A methionine wedged in sequence between two aspartates marks the helical site explored here, on an Hpt domain from Faecalibacterium. Around it lie a run of alanines, a second methionine and several charged side chains. The binder is an antibody Fv. All structures and effects below are a structural model's predictions, plausible but untested by experiment.

Target: MNGDYNNVLSRFYDEAMIKRLLGRFIGDTSFRALEQAMAEGDVQAAFNAAHTLRGVCQSLSFTQLCGTLDPITEALRGGNIAAAAADMDKAKREYDVTLSAIRACMEN

Starting design: VH: EVQLQESGPSLVKPSQTLSLTCSVTGDGADKLIGNWIRKFPGNKLEYMGYIAYKGKTHYSPSLKSRISITRDTSKNQHYLQLNSVTSEDTATYYCASGENAYSFYLDYWGQGTTLTVSS VL: DIVMTQSHKFMSTSVGHRVSITCKASQDIDSKLAWYQQKPGQSPKLLIYWASTRHTGVPDRFTGSGSGTDFTLTISNVQSEDLADYFCQQLYTLPLTFGGGTKLEIK

Modelled complex:
Amino acid sequence: MNGDYNNVLSRFYDEAMIKRLLGRFIGDTSFRALEQAMAEGDVQAAFNAAHTLRGVCQSLSFTQLCGTLDPITEALRGGNIAAAAADMDKAKREYDVTLSAIRACMEN
Amino acid sequence: EVQLQESGPSLVKPSQTLSLTCSVTGDGADKLIGNWIRKFPGNKLEYMGYIAYKGKTHYSPSLKSRISITRDTSKNQHYLQLNSVTSEDTATYYCASGENAYSFYLDYWGQGTTLTVSS
Amino acid sequence: DIVMTQSHKFMSTSVGHRVSITCKASQDIDSKLAWYQQKPGQSPKLLIYWASTRHTGVPDRFTGSGSGTDFTLTISNVQSEDLADYFCQQLYTLPLTFGGGTKLEIK
């Protein structure tokens, strides 16, 4: 849930480590690469990007976004770009909310 | 708002090639998937295929030996060719698209163009 | 190809009543289904996507439900302007096949 990001992040004691991890997520280009590959119909590039982004989200415990990326990644692994596309709107919304929450956290 | 419009001949003779144009206007028109759908007499809809904005295509298996979809991004147009037509290809042809470059639910539809295959 | 079956080609109802239009997929398609309305002389118009998400501007009397293989479009408080053909489309895998359509008639 979006409202829990600030509370979860504030419980980490090492502020420098928290900012470094969040900076990696903001700097990660995998979601943009996923969108571009989907738009181009490039199933392999889309799979690679989704797989990378899911790994980043798993590492940072972004549970909701990771849950949405799971079916996208598995559809692309199977070559099914239509099934992956079906979940992309939800993934985009969750990604944007996650970025907004991180940016708000880092400005404090 | 995105708008789509089909254009082309209304009559084609058997064994010839059907050629139709979809013209797209509005914000983001250059980045949309170009889908082609047709509606037969008797009200059956058939998904024919699509072209991604960078040119990658996918065709319905029943048509893949006869169909070609191409695009000209400088004109915001994409084109349907269907070779070796028969009377079974008589239909209303639609171009359609989603809201973005990878959406397959079809928010935007052209008005449709009826094409008759007759000797 | 995934076959989409709308078992009723015609349905008839009266203004103010409720009608349910069904669509069955030949395999599990999760919730990856859209519903379209096509009024006489018009192009299809998106009503519902992802089985239950109402497209912008669609009245809330249109409700989509179902998952897996069985899907339903319910129109409550039917209005005279709901006279149309209704089509389902699976969005699970290419080609993105349509159901055969259901014509709703208003008495």

Binder residues carry HC for heavy chain or LC for light chain, and unprefixed residues belong to the target. Numbering runs sequentially along each chain. The parent is the best design so far.

At the start, HC Y102 lies against M88, M38 and E35. The second HC loop covers A39 to G41, while the LC meets the stretch from N80 to D87.

## Mutant 1: Three arginines

The mutations are Y to R at HC position 102, K to R at LC position 32 and T to R at LC position 93. The tyrosine hydrogen bonds to E35 beside the methionines, the lysine forms a salt bridge with D87, and the threonine grazes N80 and A82.

The combination is computed to be strongly unfavorable. No reliable binding pose emerges, so the damage cannot be traced to one mutation.

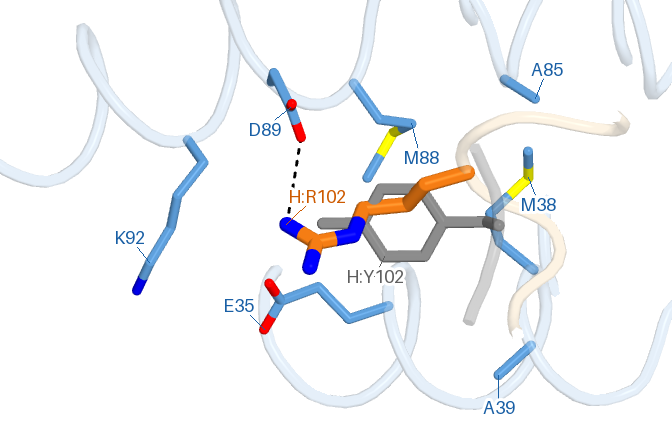
Y to R at HC position 102, with the old side chain gray, the new one orange and target residues, including E35, M38 and M88, blue. These views use one predicted model apiece and draw its polar contacts as dashes; the text goes by what most predictions agree on, which may be fewer bonds.

## Mutant 2: Serine and asparagine

A to S at HC position 101 alters a contact with A39. Y to N at LC position 92 replaces a residue that rests on A83 and makes backbone hydrogen bonds with N80 and A83.

This pair is computed to be highly unfavorable. The model cannot place the Fv with confidence, leaving the cause unclear.

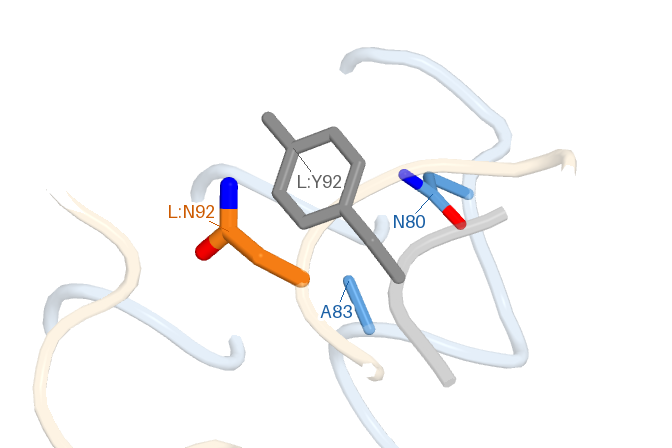
Y to N at LC position 92, near N80 and A83.

## Mutant 3: One ring out, another in

Y to N at HC position 102 removes the ring from M38 and M88, while L to F at LC position 94 enlarges a residue that skims I81 and A82.

The result is computed to be very unfavorable, with no dependable pose. Asparagine may be too small and polar to cover the methionines, though the phenylalanine could also contribute.

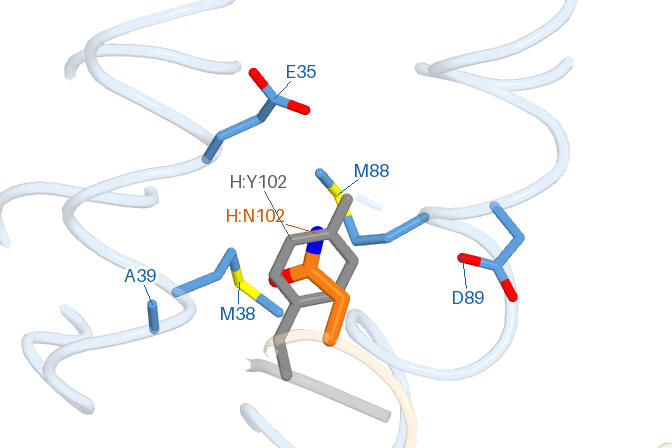
Y to N at HC position 102, beside E35, M38 and M88.

## Mutant 4: Lysine and branched side chains

Y to K at HC position 102 comes with S to T at HC position 103 and T to V at LC position 93. The tyrosine sits against E35 and both methionines, the serine only brushes D89, and the threonine grazes N80 and A82.

Together they are computed to be strongly unfavorable, and the complex is uncertain. Lysine could complement E35 but probably cannot replace a ring's broad surface.

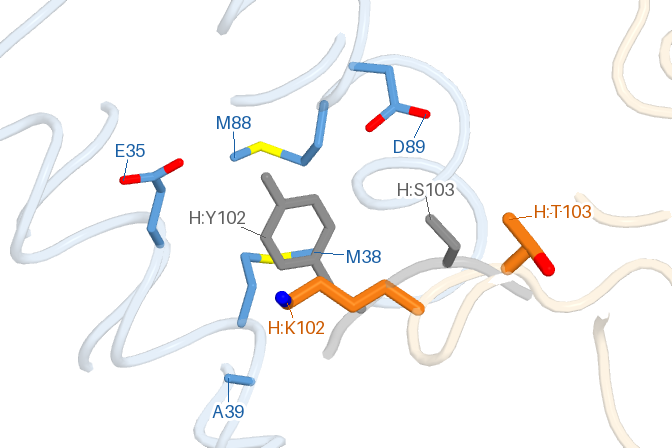
Y to K at HC position 102 and S to T at HC position 103, near E35, M88 and D89.

## Mutant 5: The second loop of each chain

K to V at HC position 56 shortens a residue resting on G41. T to D at LC position 53 adds charge where there is no stable target contact.

The pair is computed to be favorable and becomes the parent. LC D53 forms salt bridges with K90 and R93, and LC W50 shifts from A86 to K90. HC V56 hardly reaches E40 and G41, and its loop loses some packing. The new charge pairing is the likeliest benefit, although neither mutation is tested alone.

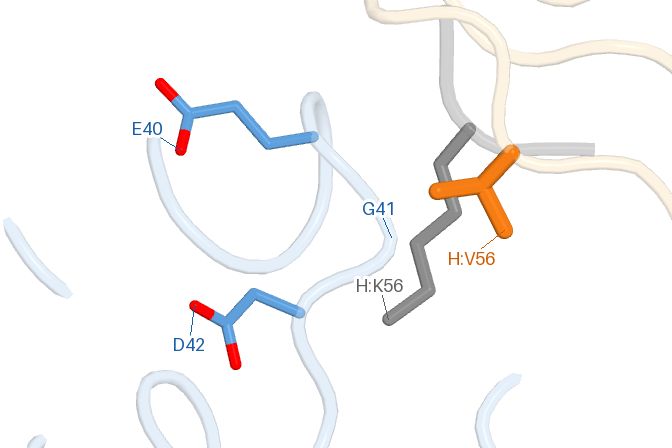
K to V at HC position 56, near E40, G41 and D42.

## Mutant 6: Histidine and alanine

Y to H at HC position 102 changes the ring facing E35, M38 and M88, and T to A at LC position 93 trims a marginal contact with N80 and A82.

The mutant is computed to be far less favorable than its parent and has no trustworthy pose. A smaller, more polar ring may be a poor substitute for tyrosine.

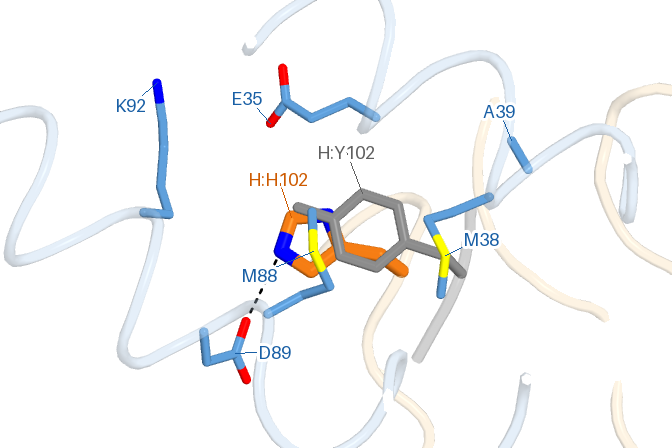
Y to H at HC position 102, beside E35, M38 and M88.

## Mutant 7: Two alanines near A39

The mutations are A to F at HC position 52 and A to S at HC position 101. The first alanine just reaches A39, and the second sits against it.

This change is computed to be favorable, and both mutations carry forward. HC F52 covers A39, E40 and G41, while HC S101 keeps the A39 contact. Neighboring HC Y53 gains packing and a hydrogen bond to Q36. Alanine and glycine leave the backbone accessible at this helix end, which probably suits a flat ring.

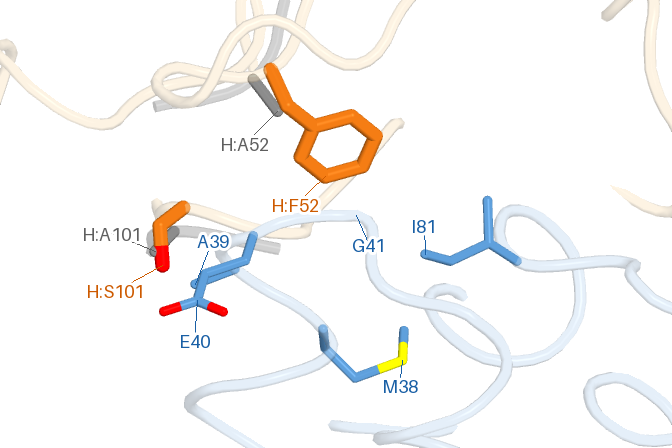
A to F at HC position 52 and A to S at HC position 101, around A39, E40 and G41.

## Mutant 8: Tryptophan and threonine

F to W at HC position 52 enlarges the ring over A39 to G41. V to T at HC position 56 alters a faint contact with E40 and G41.

The outcome is computed to be strongly unfavorable. HC W52 adds contacts with M38 and I81 and hydrogen bonds to the A39 backbone, but HC Y53 lets go of Q36 and E40, and HC T56 makes no lasting contact. The bulkier ring may displace its neighbor, so extra contacts need not mean a better fit.

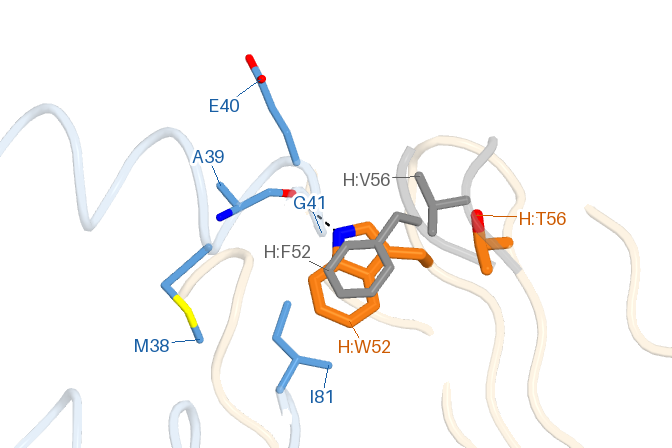
F to W at HC position 52 and V to T at HC position 56, near M38 through G41 and I81.

## Mutant 9: Three HC positions

Here the HC takes Y to A at position 50, K to R at position 54 and Y to R at position 102. The old residues respectively brush I81, form a salt bridge with E40, and lie against E35, M38 and M88.

The set is computed to be highly unfavorable. HC R102 forms salt bridges with E35 and D89 but leaves M38, HC R54 lacks the E40 bridge, and HC A50 falls out of contact. The new charge pairs apparently cannot repay those losses.

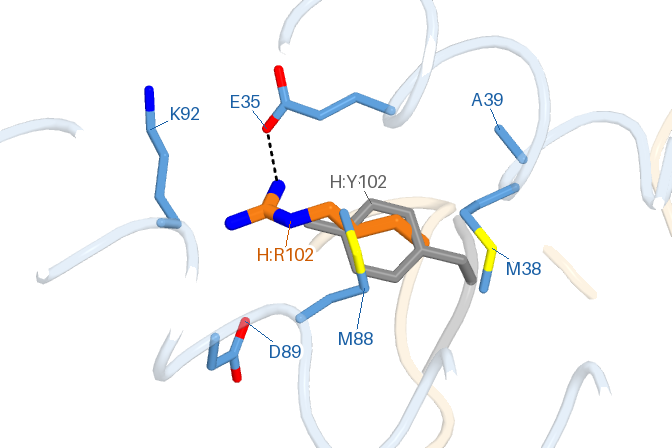
Y to R at HC position 102, among E35, M38, M88 and D89.

## Mutant 10: Isoleucine and a charge reversal

Y to I at HC position 102 replaces the ring on the methionines, and K to E at LC position 32 reverses the charge paired with D87.

These are computed to be very unfavorable, and no convincing pose results. Repulsion from D87 and lost aromatic packing are both plausible causes.

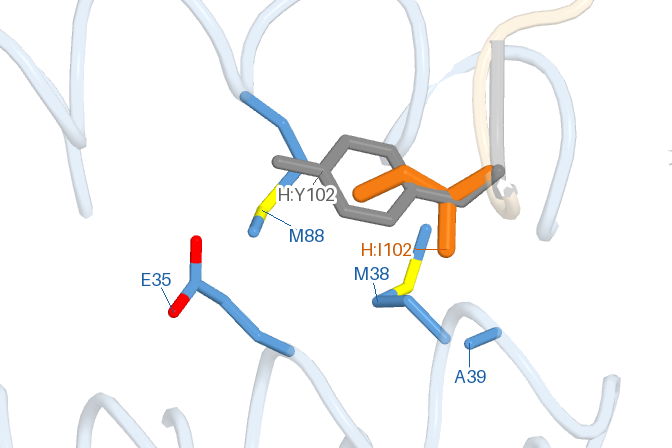
Y to I at HC position 102, laid onto the parent's pose beside E35, M38 and M88.

## Mutant 11: Two acids and a tyrosine

E to K at HC position 99 reverses a negative charge close to D89. It comes with D to A at HC position 107, which has no steady contact, and Y to N at LC position 92, which makes a backbone hydrogen bond to N80.

The trio is computed to be favorable and becomes the parent. HC K99 forms a salt bridge with D89, and HC N100 and HC Y105 gain hydrogen bonds to D89 and the A86 backbone, respectively. LC N92 keeps the N80 bond, while HC A107 stays off the target. Turning repulsion into attraction is the likely gain. Both mutations of mutant 2 are now in the parent, suggesting that their effect depends on context.

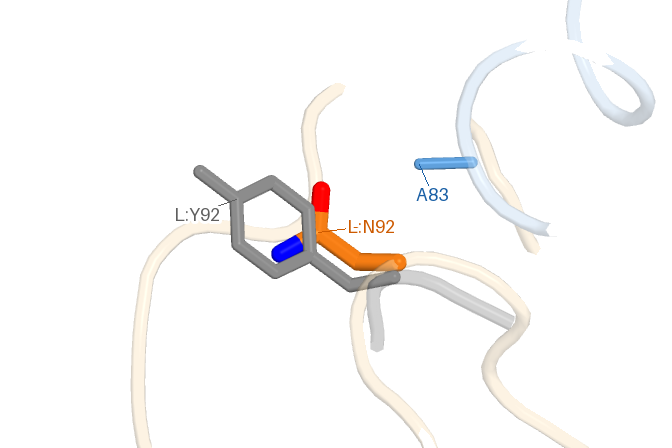
Y to N at LC position 92, beside A83.

## Mutant 12: Two aromatics and a serine

The mutations are S to Q at HC position 101, Y to V at HC position 102 and W to D at LC position 50. The serine skims A39, the tyrosine bonds to E35, and the tryptophan bonds to D87 while leaning on K90.

This mutant is computed to be unfavorable. HC Q101 still only skims A39, and HC V102 touches both methionines but loses E35. LC D50 puts negative charge near D87, probably adding repulsion to the cost of lost hydrogen bonds.

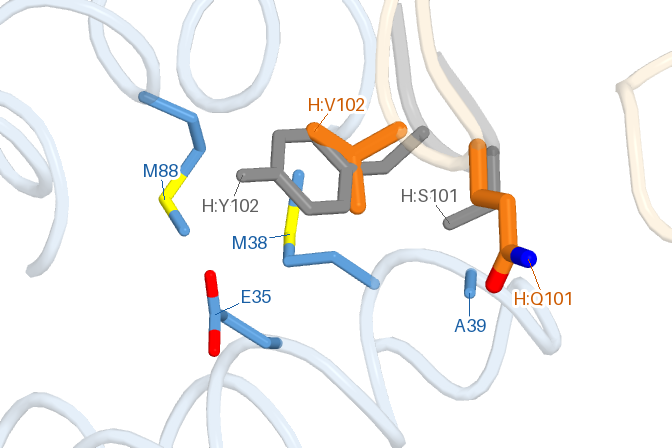
Y to V at HC position 102 and S to Q at HC position 101, near E35, M38, A39 and M88.

## Mutant 13: Around A86 and R93

Y to F at HC position 105 removes the hydroxyl from a residue bonded to the A86 backbone. D to R at LC position 53 replaces the partner of R93, and L to I at LC position 91 reshapes a light contact with A82, A83 and A86.

The net effect is computed to be unfavorable. HC F105 and LC I91 both rest on A86, but the hydrogen bond is gone and LC R53 faces the like charge of R93. Those polar changes probably outweigh the added packing.

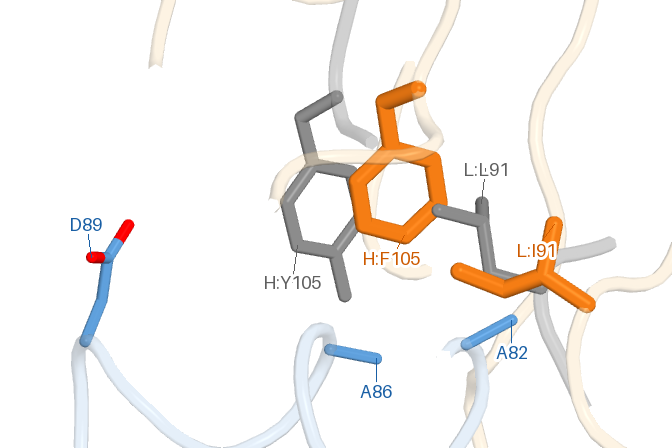
L to I at LC position 91 and Y to F at HC position 105, near A82, A86 and D89.

## Mutant 14: Position 30 on both chains

D to Y at HC position 30 and D to G at LC position 30 replace two acids with no persistent target contact.

The pair is computed to be roughly neutral, so the parent stays. Neither new residue engages the target, which likely explains why.

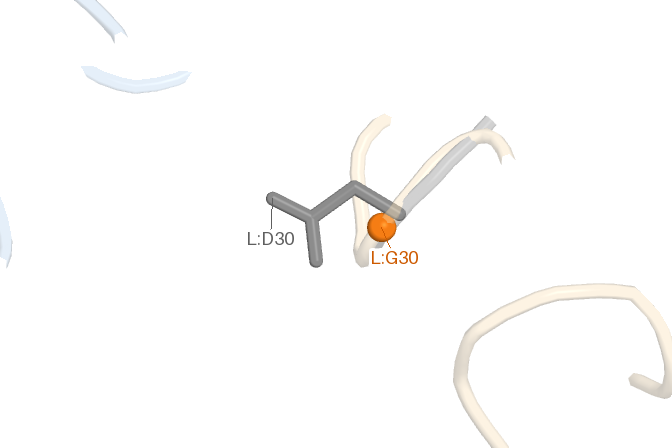
D to G at LC position 30, with no target residue close enough to show.

## Mutant 15: Tyrosine and threonine

D to Y at HC position 30, off the interface, now accompanies L to T at LC position 94, where leucine lies against A82.

The effect is computed to be about neutral, and neither is kept. HC Y30 remains out of contact and LC T94 only grazes A82, suggesting that this packing contributes little.

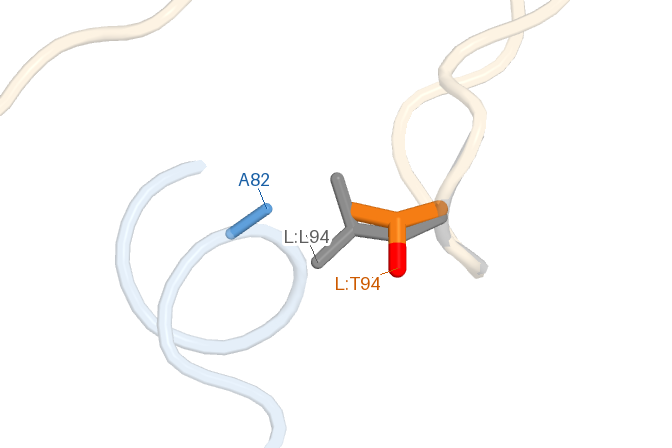
L to T at LC position 94, beside A82.

## Mutant 16: One lysine in, another out

F to K at HC position 52 replaces the ring covering A39 to G41 and I81. K to V at LC position 32 replaces a side chain that crosses A83 and A86 and pairs with D87.

The combination is computed to be strongly unfavorable, with no reliable placement. Losing a contact patch on each chain is a plausible explanation.

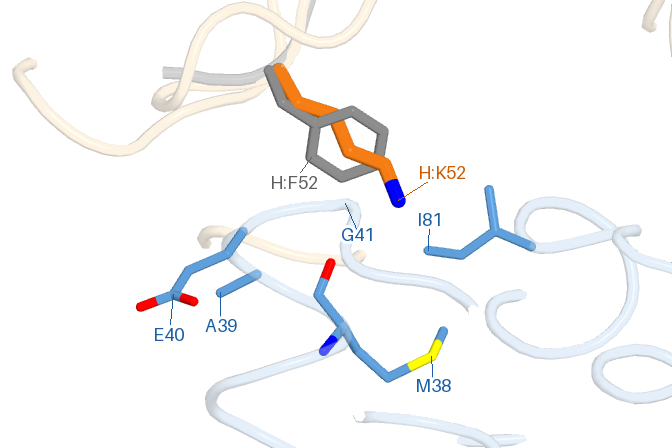
F to K at HC position 52, laid onto the parent's pose near A39, E40, G41 and I81.

## Mutant 17: Arginine and phenylalanine

K to R at HC position 99 changes the partner of D89, and S to F at HC position 101 enlarges a residue brushing A39.

This mutant is computed to be level with the parent, which is retained. HC R99 preserves the salt bridge and HC F101 gains no real contact. Either positive side chain seems to serve opposite D89.

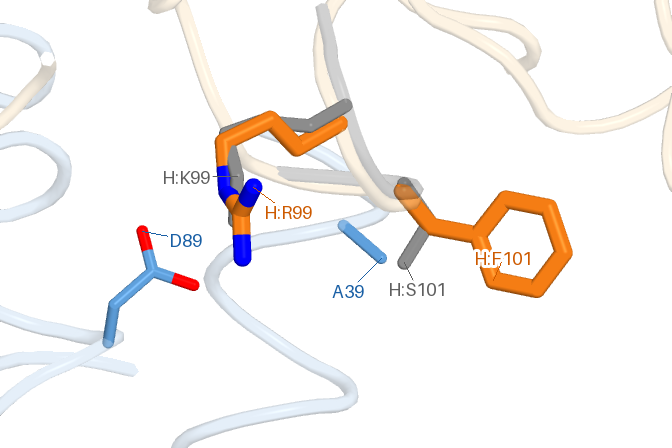
K to R at HC position 99 and S to F at HC position 101, near D89 and A39.

## Mutant 18: Leucine and arginine

Y to L at HC position 102 replaces the ring spanning E35, M38 and M88. N to R at LC position 92 changes a residue whose backbone bonds to N80.

The two are computed to be highly unfavorable. LC R92 keeps that bond, but HC L102 reaches only M38 and A39, and its loop loses hydrogen bonds to D89 and A86. Hydrophobicity alone apparently cannot replace tyrosine, though the arginine may share the blame.

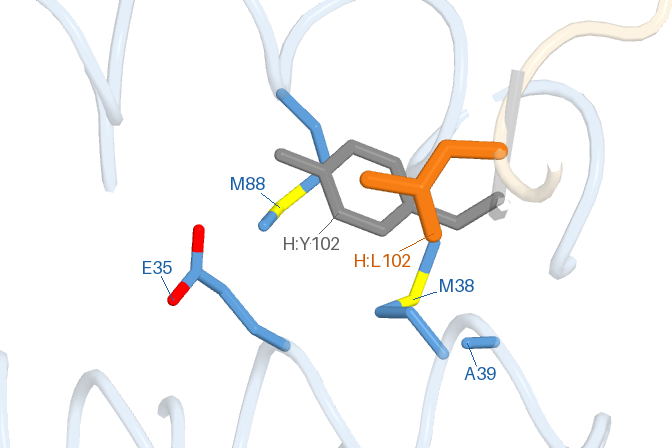
Y to L at HC position 102, beside E35, M38, A39 and M88.

## The resulting design

The best design is mutant 11, which includes the mutations of mutants 5 and 7 and is computed to be far more favorable than the start.

Final design: VH: EVQLQESGPSLVKPSQTLSLTCSVTGDGADKLIGNWIRKFPGNKLEYMGYIFYKGVTHYSPSLKSRISITRDTSKNQHYLQLNSVTSEDTATYYCASGKNSYSFYLAYWGQGTTLTVSS VL: DIVMTQSHKFMSTSVGHRVSITCKASQDIDSKLAWYQQKPGQSPKLLIYWASDRHTGVPDRFTGSGSGTDFTLTISNVQSEDLADYFCQQLNTLPLTFGGGTKLEIK

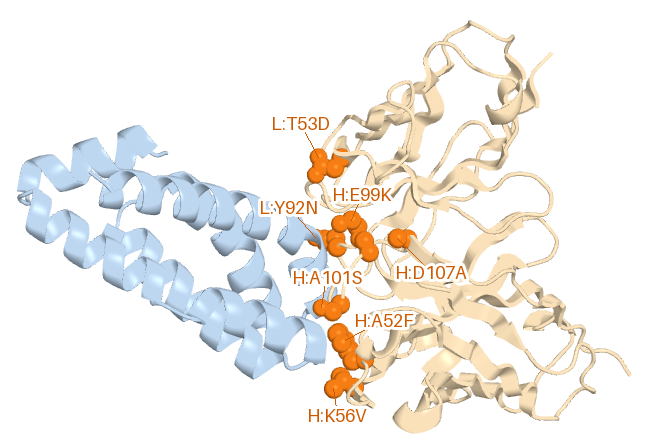
The final complex, with the target pale blue, the binder pale orange and side chains that differ from the start as orange spheres.

## What this target wants

The predictions favor aromatic cover for the nonpolar surfaces: HC Y102 across M38 and M88 with a hydrogen bond to E35, HC F52 over A39 to G41, and HC F104 and HC Y105 on the alanines. Every mutant replacing HC Y102 fares worse, although each carries other mutations too.

They also favor matched charges, with lysine or arginine at HC position 99 for D89, LC K32 for D87, HC K54 for E40 and LC D53 for R93. Position 30 on either chain appears tolerant, as does HC position 101 in the final design.

The changes to avoid, as far as these combined mutations can show, are replacing HC Y102, putting tryptophan or lysine at HC position 52, and setting like charges against D87, D89 or R93.